# Substitutions in a nanobody against aspartate carbamoyltransferase

A surface that mixes charged and nonpolar side chains poses a chemical problem: a binder must cover the greasy parts without stranding polar groups away from water. The target here, a bacterial aspartate carbamoyltransferase (possibly one domain of it), offers such a mixture across its helices, strands and loops.

Target sequence: MPFDLERTTHRFSRTDTGGVQTVVADDPRDSTQITLVQQHLSAEVERFRRGDFSDPARIHGTEMPGLATLRAHGGRITITYEAVPDGARATYATDDVGLRDALHHWFDAQVSDHGPHATR

Starting nanobody: QVQLVESGGGLVQAGGSLRLSCGASGTTFILDSMGWYRQASGKQRELVASIAIGGITYYADSVKGRFTISRDNAKNTVYLQMNSLKPEDTAVYYCKAAQEFHGFLWQYWGQGTQVTVSS

All structures and binding outcomes here are computed predictions, with no affinity measurements behind them. Numbering is sequential along each chain, not an antibody scheme. Each trial modifies the reference, meaning the best design so far, and is compared with it. Substitutions are always in the binder, and target residues are labelled as such.

## Trial 1: Q99M/E100H/F104I/Q107H

These CDR3 substitutions remove an acid and reshape the loop's side chains. The starting design has no reliable placement on the target, so the old residues have no assignable partners. The set is predicted to diminish binding. Placement remains uncertain, leaving no structural explanation.

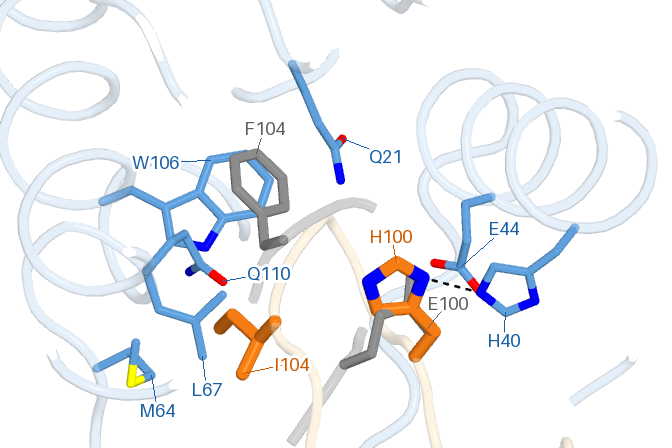
F104I and E100H near target H40, E44, M64 and W106, with old side chains gray, new ones orange and target residues blue. In every panel, a dashed line is a polar contact in that particular model; a bond that most other predictions lack is treated as absent in the text.

## Trial 2: F29I/K96D/Y108A

Aromatic rings leave CDR1 and CDR3, and the charge at CDR3 position 96 reverses, all at residues without established contacts. The result is a predicted loss. The variant also lacks a dependable pose, so the cause is unknown.

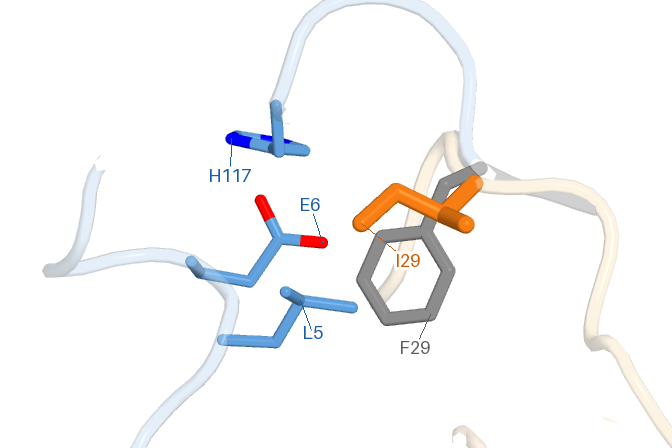
F29I near target L5, E6 and H117, with the old binder overlaid on the new pose.

## Trial 3: D32N/S33R

Two CDR1 neighbors with no known partners change, making the loop more positive. The modelled interaction gets weaker. No trustworthy interface emerges to show why.

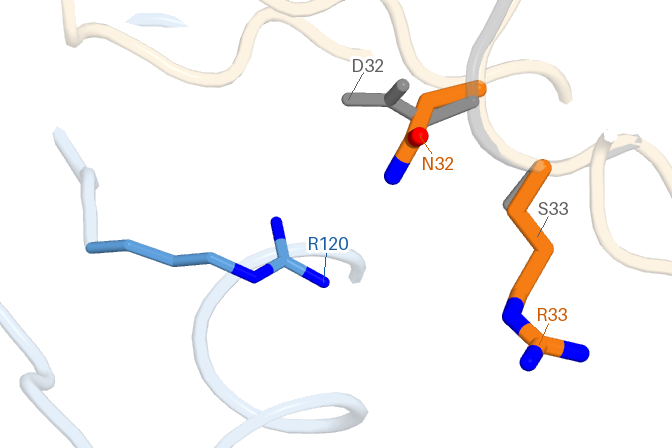
S33R and D32N near target R120, with the old binder overlaid on the new pose.

## Trial 4: F29Y/K96L

CDR1 position 29 gains a hydroxyl and CDR3 position 96 loses its charge, again without contacts to compare. The pair is predicted to be deleterious. The binder's position stays unresolved, and the starting design remains the reference.

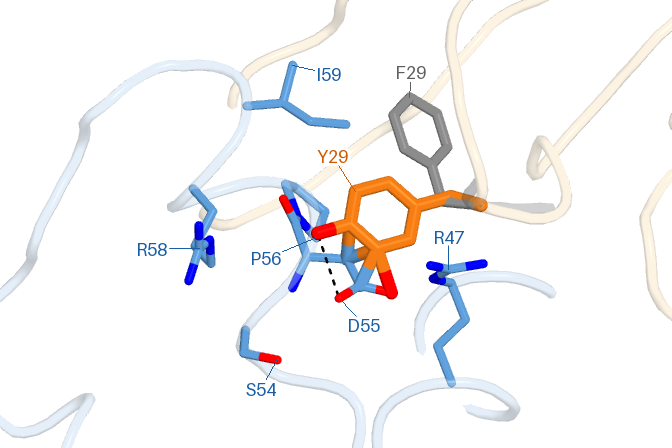
F29Y near target R47 and S54 through I59, with the old binder overlaid on the new pose.

## Trial 5: E100M/G103D/L105N

Within the still unplaced CDR3, an acid moves from position 100 to 103 and a leucine becomes polar. Predicted binding diminishes. The model again settles on no convincing arrangement.

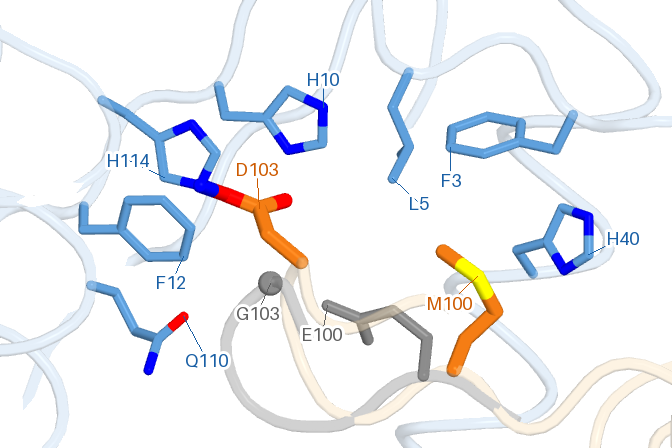
E100M and G103D near target L5, H10, H40 and Q110, with the old binder overlaid on the new pose.

## Trial 6: E100L/G103L/F104M

Two leucines and a methionine replace CDR3 residues that have no defined partners. The combination is predicted to boost binding and becomes the reference.

A credible interface now appears. L100 lies against target M1, L5 and H10. L103 contacts target Q21, E44 and F48, with its backbone hydrogen bonded to that glutamine, while M104 meets target M64, L67 and W106. These nonpolar side chains probably anchor the loop in a hydrophobic patch, though their individual contributions cannot be separated.

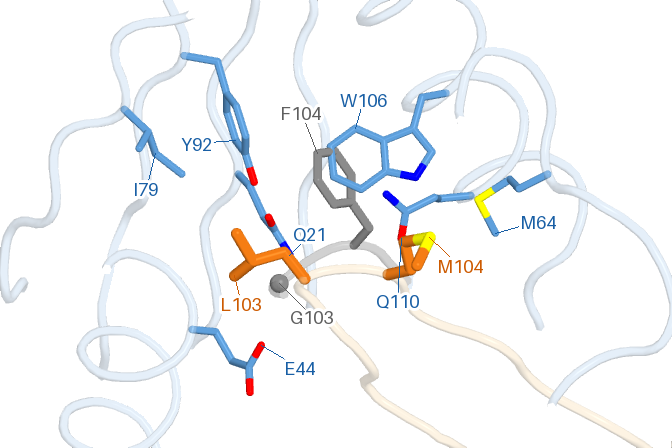
G103L and F104M near target Q21, E44, M64, Y92 and W106.

## Trial 7: I30T/A98S/W106Y/Q107R

I30 in CDR1 has no lasting contact. In CDR3, A98 touches target L5, W106 touches target H60 and M64 with a hydrogen bond to the histidine, and Q107 meets target G115. The four substitutions bring a predicted gain and are carried forward.

S98 adds a hydrogen bond to target E6, and R107 forms a salt bridge with target D113. Y106 keeps both neighbors without the hydrogen bond, and T30 remains uninvolved. Pairing two target acids is a plausible source of the gain.

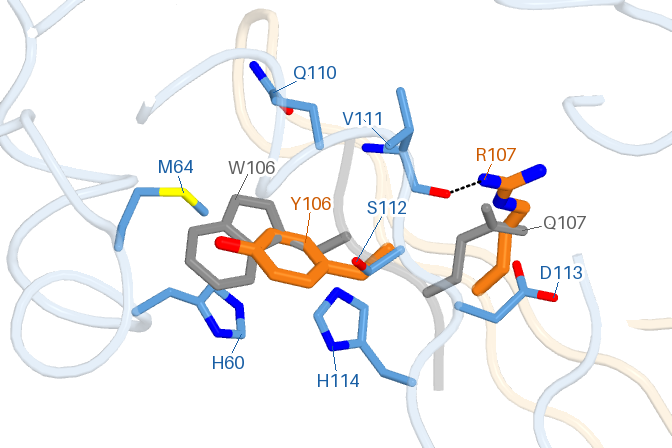
Q107R and W106Y near target H60, M64, Q110 and D113.

## Trial 8: S33L/L105N/Y106I

S33 in CDR1 hydrogen bonds to target D4 and the backbone of target L5. In CDR3, L105 rests on target H10 and F12, and Y106 on target H60 and M64. The modelled interaction gets much weaker, and the pose becomes unreliable. Losing a hydroxyl beside an acid, a nonpolar anchor or an aromatic face could each contribute.

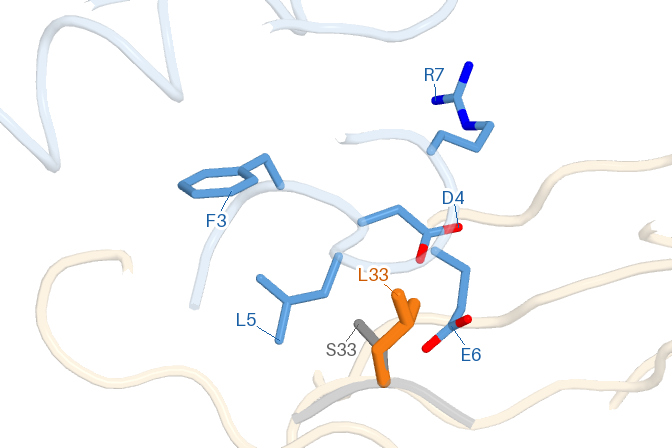
S33L near target D4, L5 and E6, with the variant overlaid on the earlier pose.

## Trial 9: S50V/I56E/A97P/L103F

In CDR2, S50 hydrogen bonds to target D4 and I56 grazes target P2. In CDR3, A97 brushes target E6, while L103 sits against target E44, F48 and Y92. A large predicted loss follows, with no dependable placement. Valine cannot replace the serine's hydrogen bond, proline constrains the backbone, and phenylalanine may crowd the leucine's site.

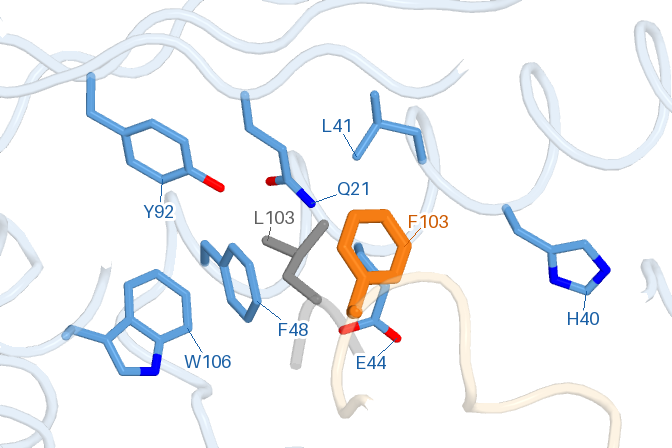
L103F near target Q21, E44, F48 and Y92.

## Trial 10: D32T/S50T/Y106V

All three new residues branch close to the backbone. They replace D32, which touches target M1 and L5, S50, the partner of target D4, and Y106, which covers target H60 and M64. The set is predicted to be strongly deleterious, and the binding mode is no longer clear. Valine probably lacks the ring's reach, and threonine may fit poorly at position 50 despite its hydroxyl.

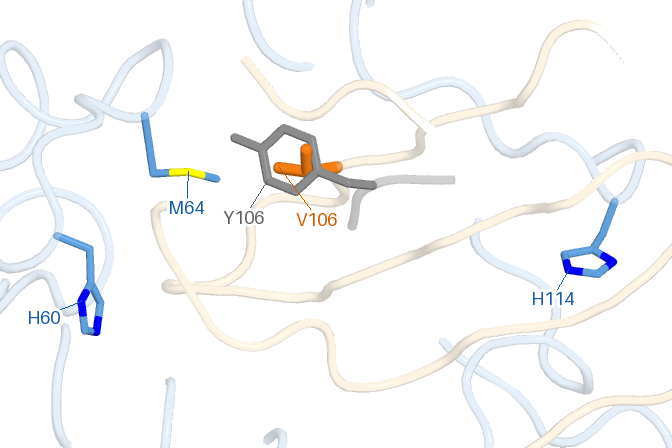
Y106V near target H60, M64 and H114.

## Trial 11: D32N/S50R/I56V/L100I

D32 and L100 both touch target M1 and L5, with L100 also reaching target H40. S50 bonds to target D4, and I56 skims target P2. Predicted binding falls sharply, leaving no convincing pose. Arginine's bulk at a serine site is one suspect, although the altered branching at position 100 could also matter.

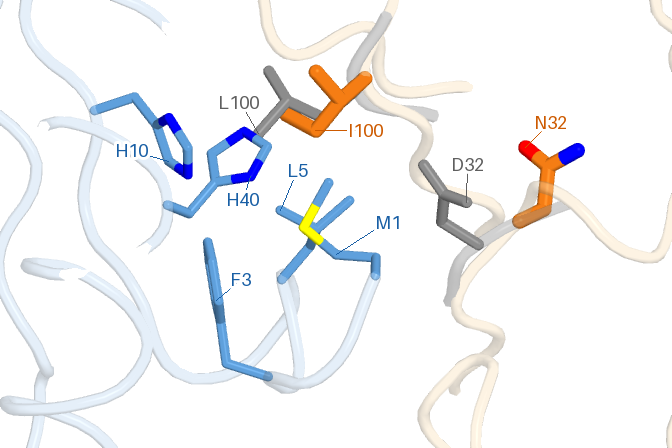
L100I and D32N near target M1, L5 and H40, with the variant overlaid on the earlier pose.

## Trial 12: A52V/I56S/Q99L

A52 in CDR2 touches target D4, while I56 and Q99 only graze target P2 and L5, respectively. These substitutions are predicted to be beneficial and enter the reference.

V52 and L99 keep the same partners, and S56 has no steady one. Nearby, binder F101 gains contact with target D55 and binder H102 with target F53, while other contacts lapse. A small readjustment of the loops may be responsible, but the contacts give no clear explanation.

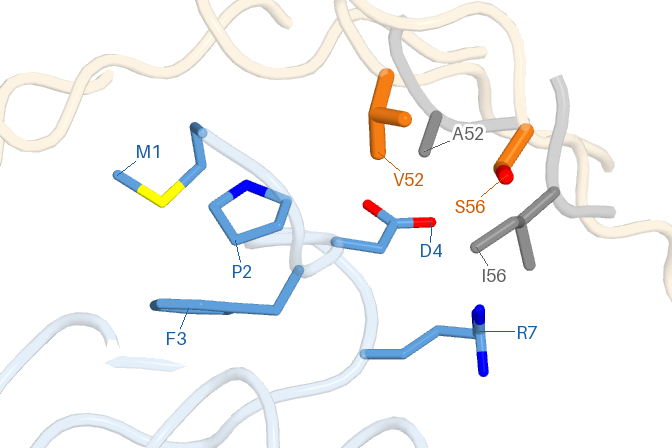
A52V and I56S near target P2, D4 and R7.

## Trial 13: S33R/Y58L/L100P

S33 hydrogen bonds to target D4 and L5, Y58 in CDR2 lies against target R7, and L100 contacts target M1, F3 and L5. The trial is predicted to diminish binding greatly, and the placement becomes uncertain. Arginine may be too large for position 33, leucine gives up a ring beside a cation, and proline may distort CDR3.

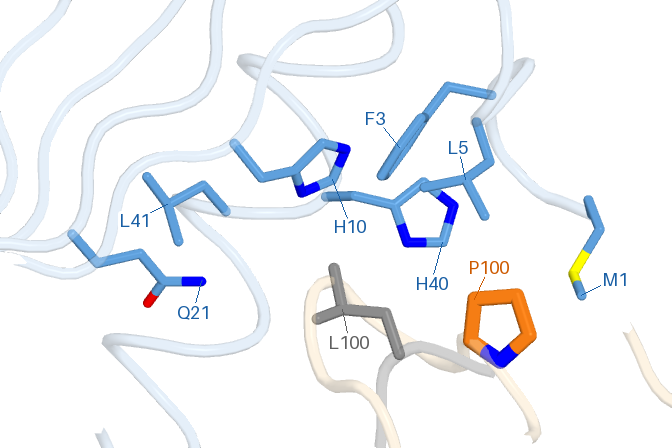
L100P near target M1, F3, L5 and H10.

## Trial 14: L31F

This single substitution enlarges a CDR1 residue that makes no consistent target contact. The modelled interaction gets stronger, and F31 is kept.

The ring has no steady target partner either. However, binder T30 gains a backbone hydrogen bond with target R58 and binder I53 meets target P2, while contacts with target M1 and H117 are lost. The effect is therefore probably indirect, perhaps through the shape of CDR1.

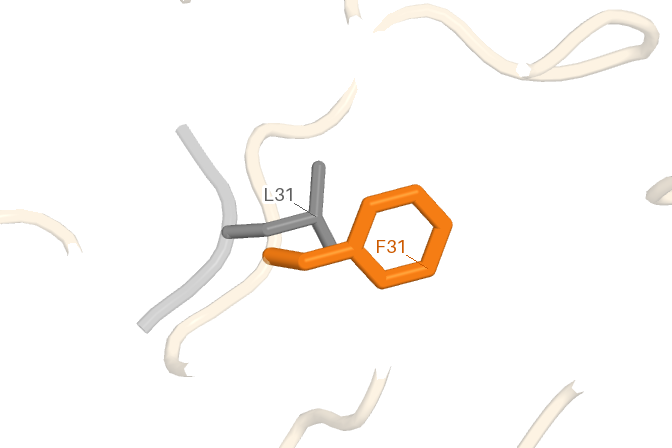
L31F, with no target residue close enough to be drawn.

## Trial 15: S50R/H102L/R107M

S50 bonds to target D4. In CDR3, H102 hydrogen bonds to the backbone of target F53 and S54, while R107 bonds to the backbone of target Q110 and touches target D113. The outcome is a large predicted loss.

R50 forms a salt bridge with target D4, but the binder shifts and CDR1 loses its contacts with target R58 and T62. L102 and M107 cannot make side-chain hydrogen bonds like their predecessors. The new charge pair apparently fails to compensate.

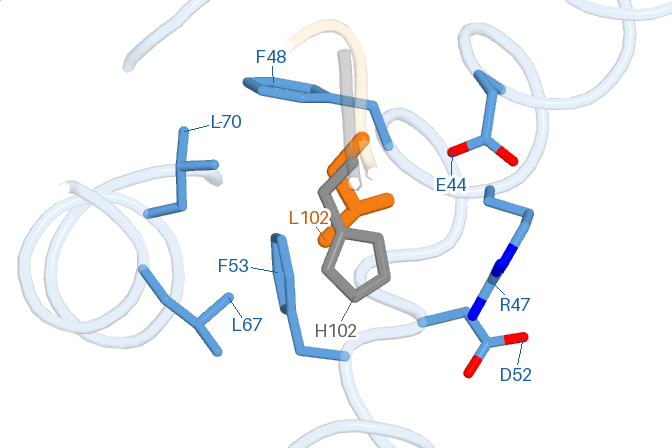
H102L near target E44, R47, F53 and L70.

## Trial 16: F101S/Y106F

In CDR3, F101 spreads over target D55, P56, I59, M64 and L67. Y106 touches target M64 and hydrogen bonds to the backbone of target P65. The pair is predicted to boost binding and becomes the reference.

The pose shifts, with S101 making only light contacts and F106 covering target P56, I59, H60 and M64. Binder S33 gains a hydrogen bond to target E6. Shrinking residue 101 may let the ring at 106 take over this nonpolar surface, though neither substitution is tested alone.

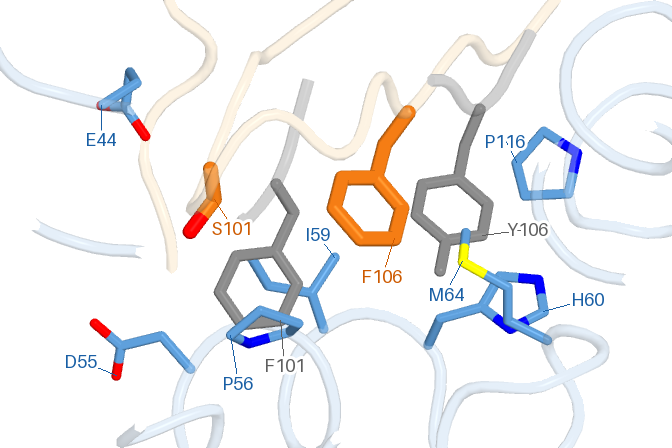
F101S and Y106F near target P56, I59, H60 and M64.

## Trial 17: V52I/L99S/H102F/R107Q

V52 touches target P2 and D4, and L99 touches target I59. H102 lies against target R47, F53 and P56 and bonds to the backbone of target D52, while R107 bonds to target Q110. The modelled interaction gets weaker.

I52 loses target P2, S99 only brushes target L5, and Q107 moves to target H114. F102 stays at much the same site but lacks the bond to target D52. Several small losses probably add up.

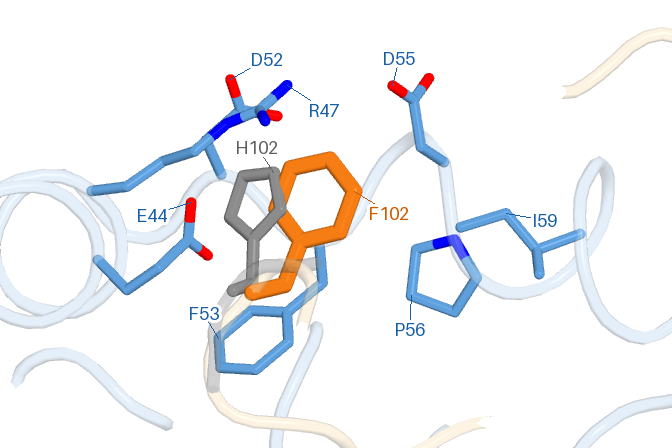
H102F near target E44, R47, D52, F53 and P56.

## Trial 18: F29Y/L100Q

Polar groups enter at F29, which touches target I59, and L100, which touches target F3 and L5. Together they are predicted to be strongly deleterious.

Y29 spreads along target A57 through H60 and bonds to the histidine's backbone. Q100 gains a backbone hydrogen bond to target R58 but leaves target F3, and CDR2 loses target P2. The added bonds may not repay the cost of putting an amide in a nonpolar site.

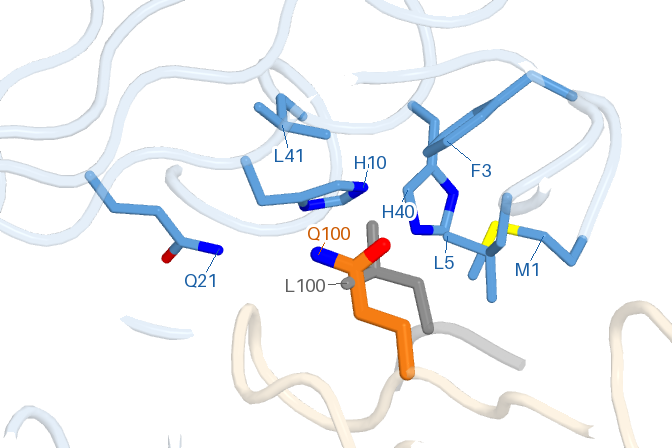
L100Q near target M1, F3, L5 and H10.

## Trial 19: S101K/M104N/L105T

S101 lightly contacts target E44, D55, P56 and I59. M104 nestles among target F53, P56, L67 and W106, and L105 rests on target L5 and H10. Predicted binding diminishes steeply.

K101 touches target P56 without forming a salt bridge. N104 hydrogen bonds to target Q110 but loses target F53, L67 and W106, and T105 is left with backbone bonds to target Q110 and S112. Giving up two hydrophobic anchors is the likeliest cause.

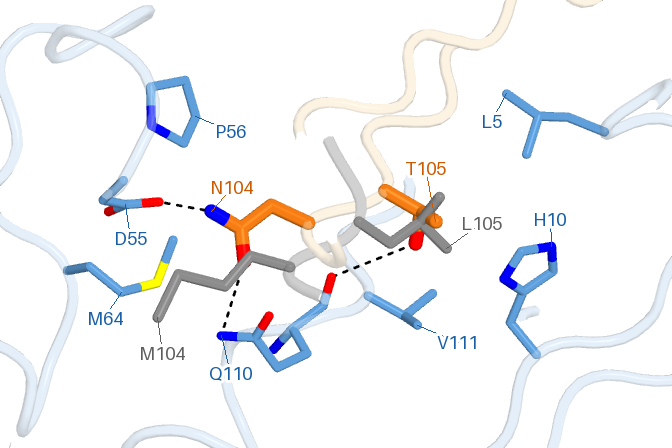
M104N and L105T near target L5, H10, P56, M64 and Q110.

## The resulting design

The best design comes from trial 16 and combines I30T/L31F/A52V/I56S/A98S/Q99L/E100L/F101S/G103L/F104M/W106F/Q107R. It has a confidently modelled interface and a large predicted gain over the start.

Final sequence: QVQLVESGGGLVQAGGSLRLSCGASGTTFTFDSMGWYRQASGKQRELVASIVIGGSTYYADSVKGRFTISRDNAKNTVYLQMNSLKPEDTAVYYCKASLLSHLMLFRYWGQGTQVTVSS

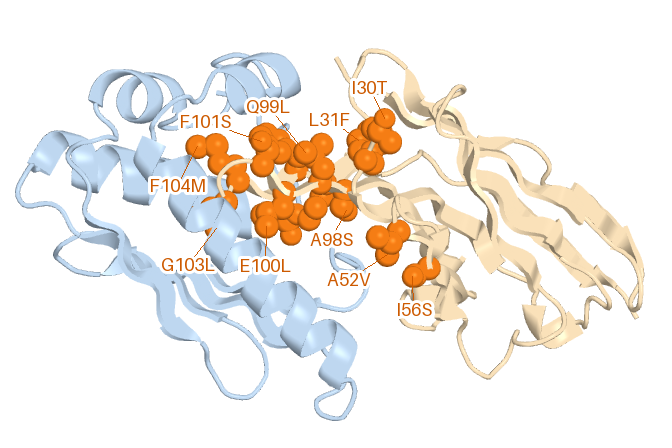
The whole final complex, with the target pale blue, the binder pale orange and side chains that differ from the start as orange spheres.

## What this target wants

The predictions favor a largely nonpolar CDR3. Binder L100 and L105 flank target L5, L103 sits against target V45, F48 and Y92, and M104 meets target F53, L67 and W106. Position 106 appears to need an aromatic ring over target H60 and M64, with phenylalanine beside a small residue 101 faring best. Binder H102 and R107 supply hydrogen bonds to the target backbone.

The target's acidic N-terminal loop appears to prefer compact polar partners. Binder S50 bonds to target D4, while binder S33, Y37 and S98 bond to target E6, which also forms a salt bridge with binder K96.

The predictions disfavor larger side chains at binder positions 33 and 50, polar replacements for the CDR3 anchors, and loss of the ring at 106. An extra hydrogen bond or salt bridge is not enough if the surrounding fit suffers. Because only L31F is tested alone, most of these preferences are inferred from combinations.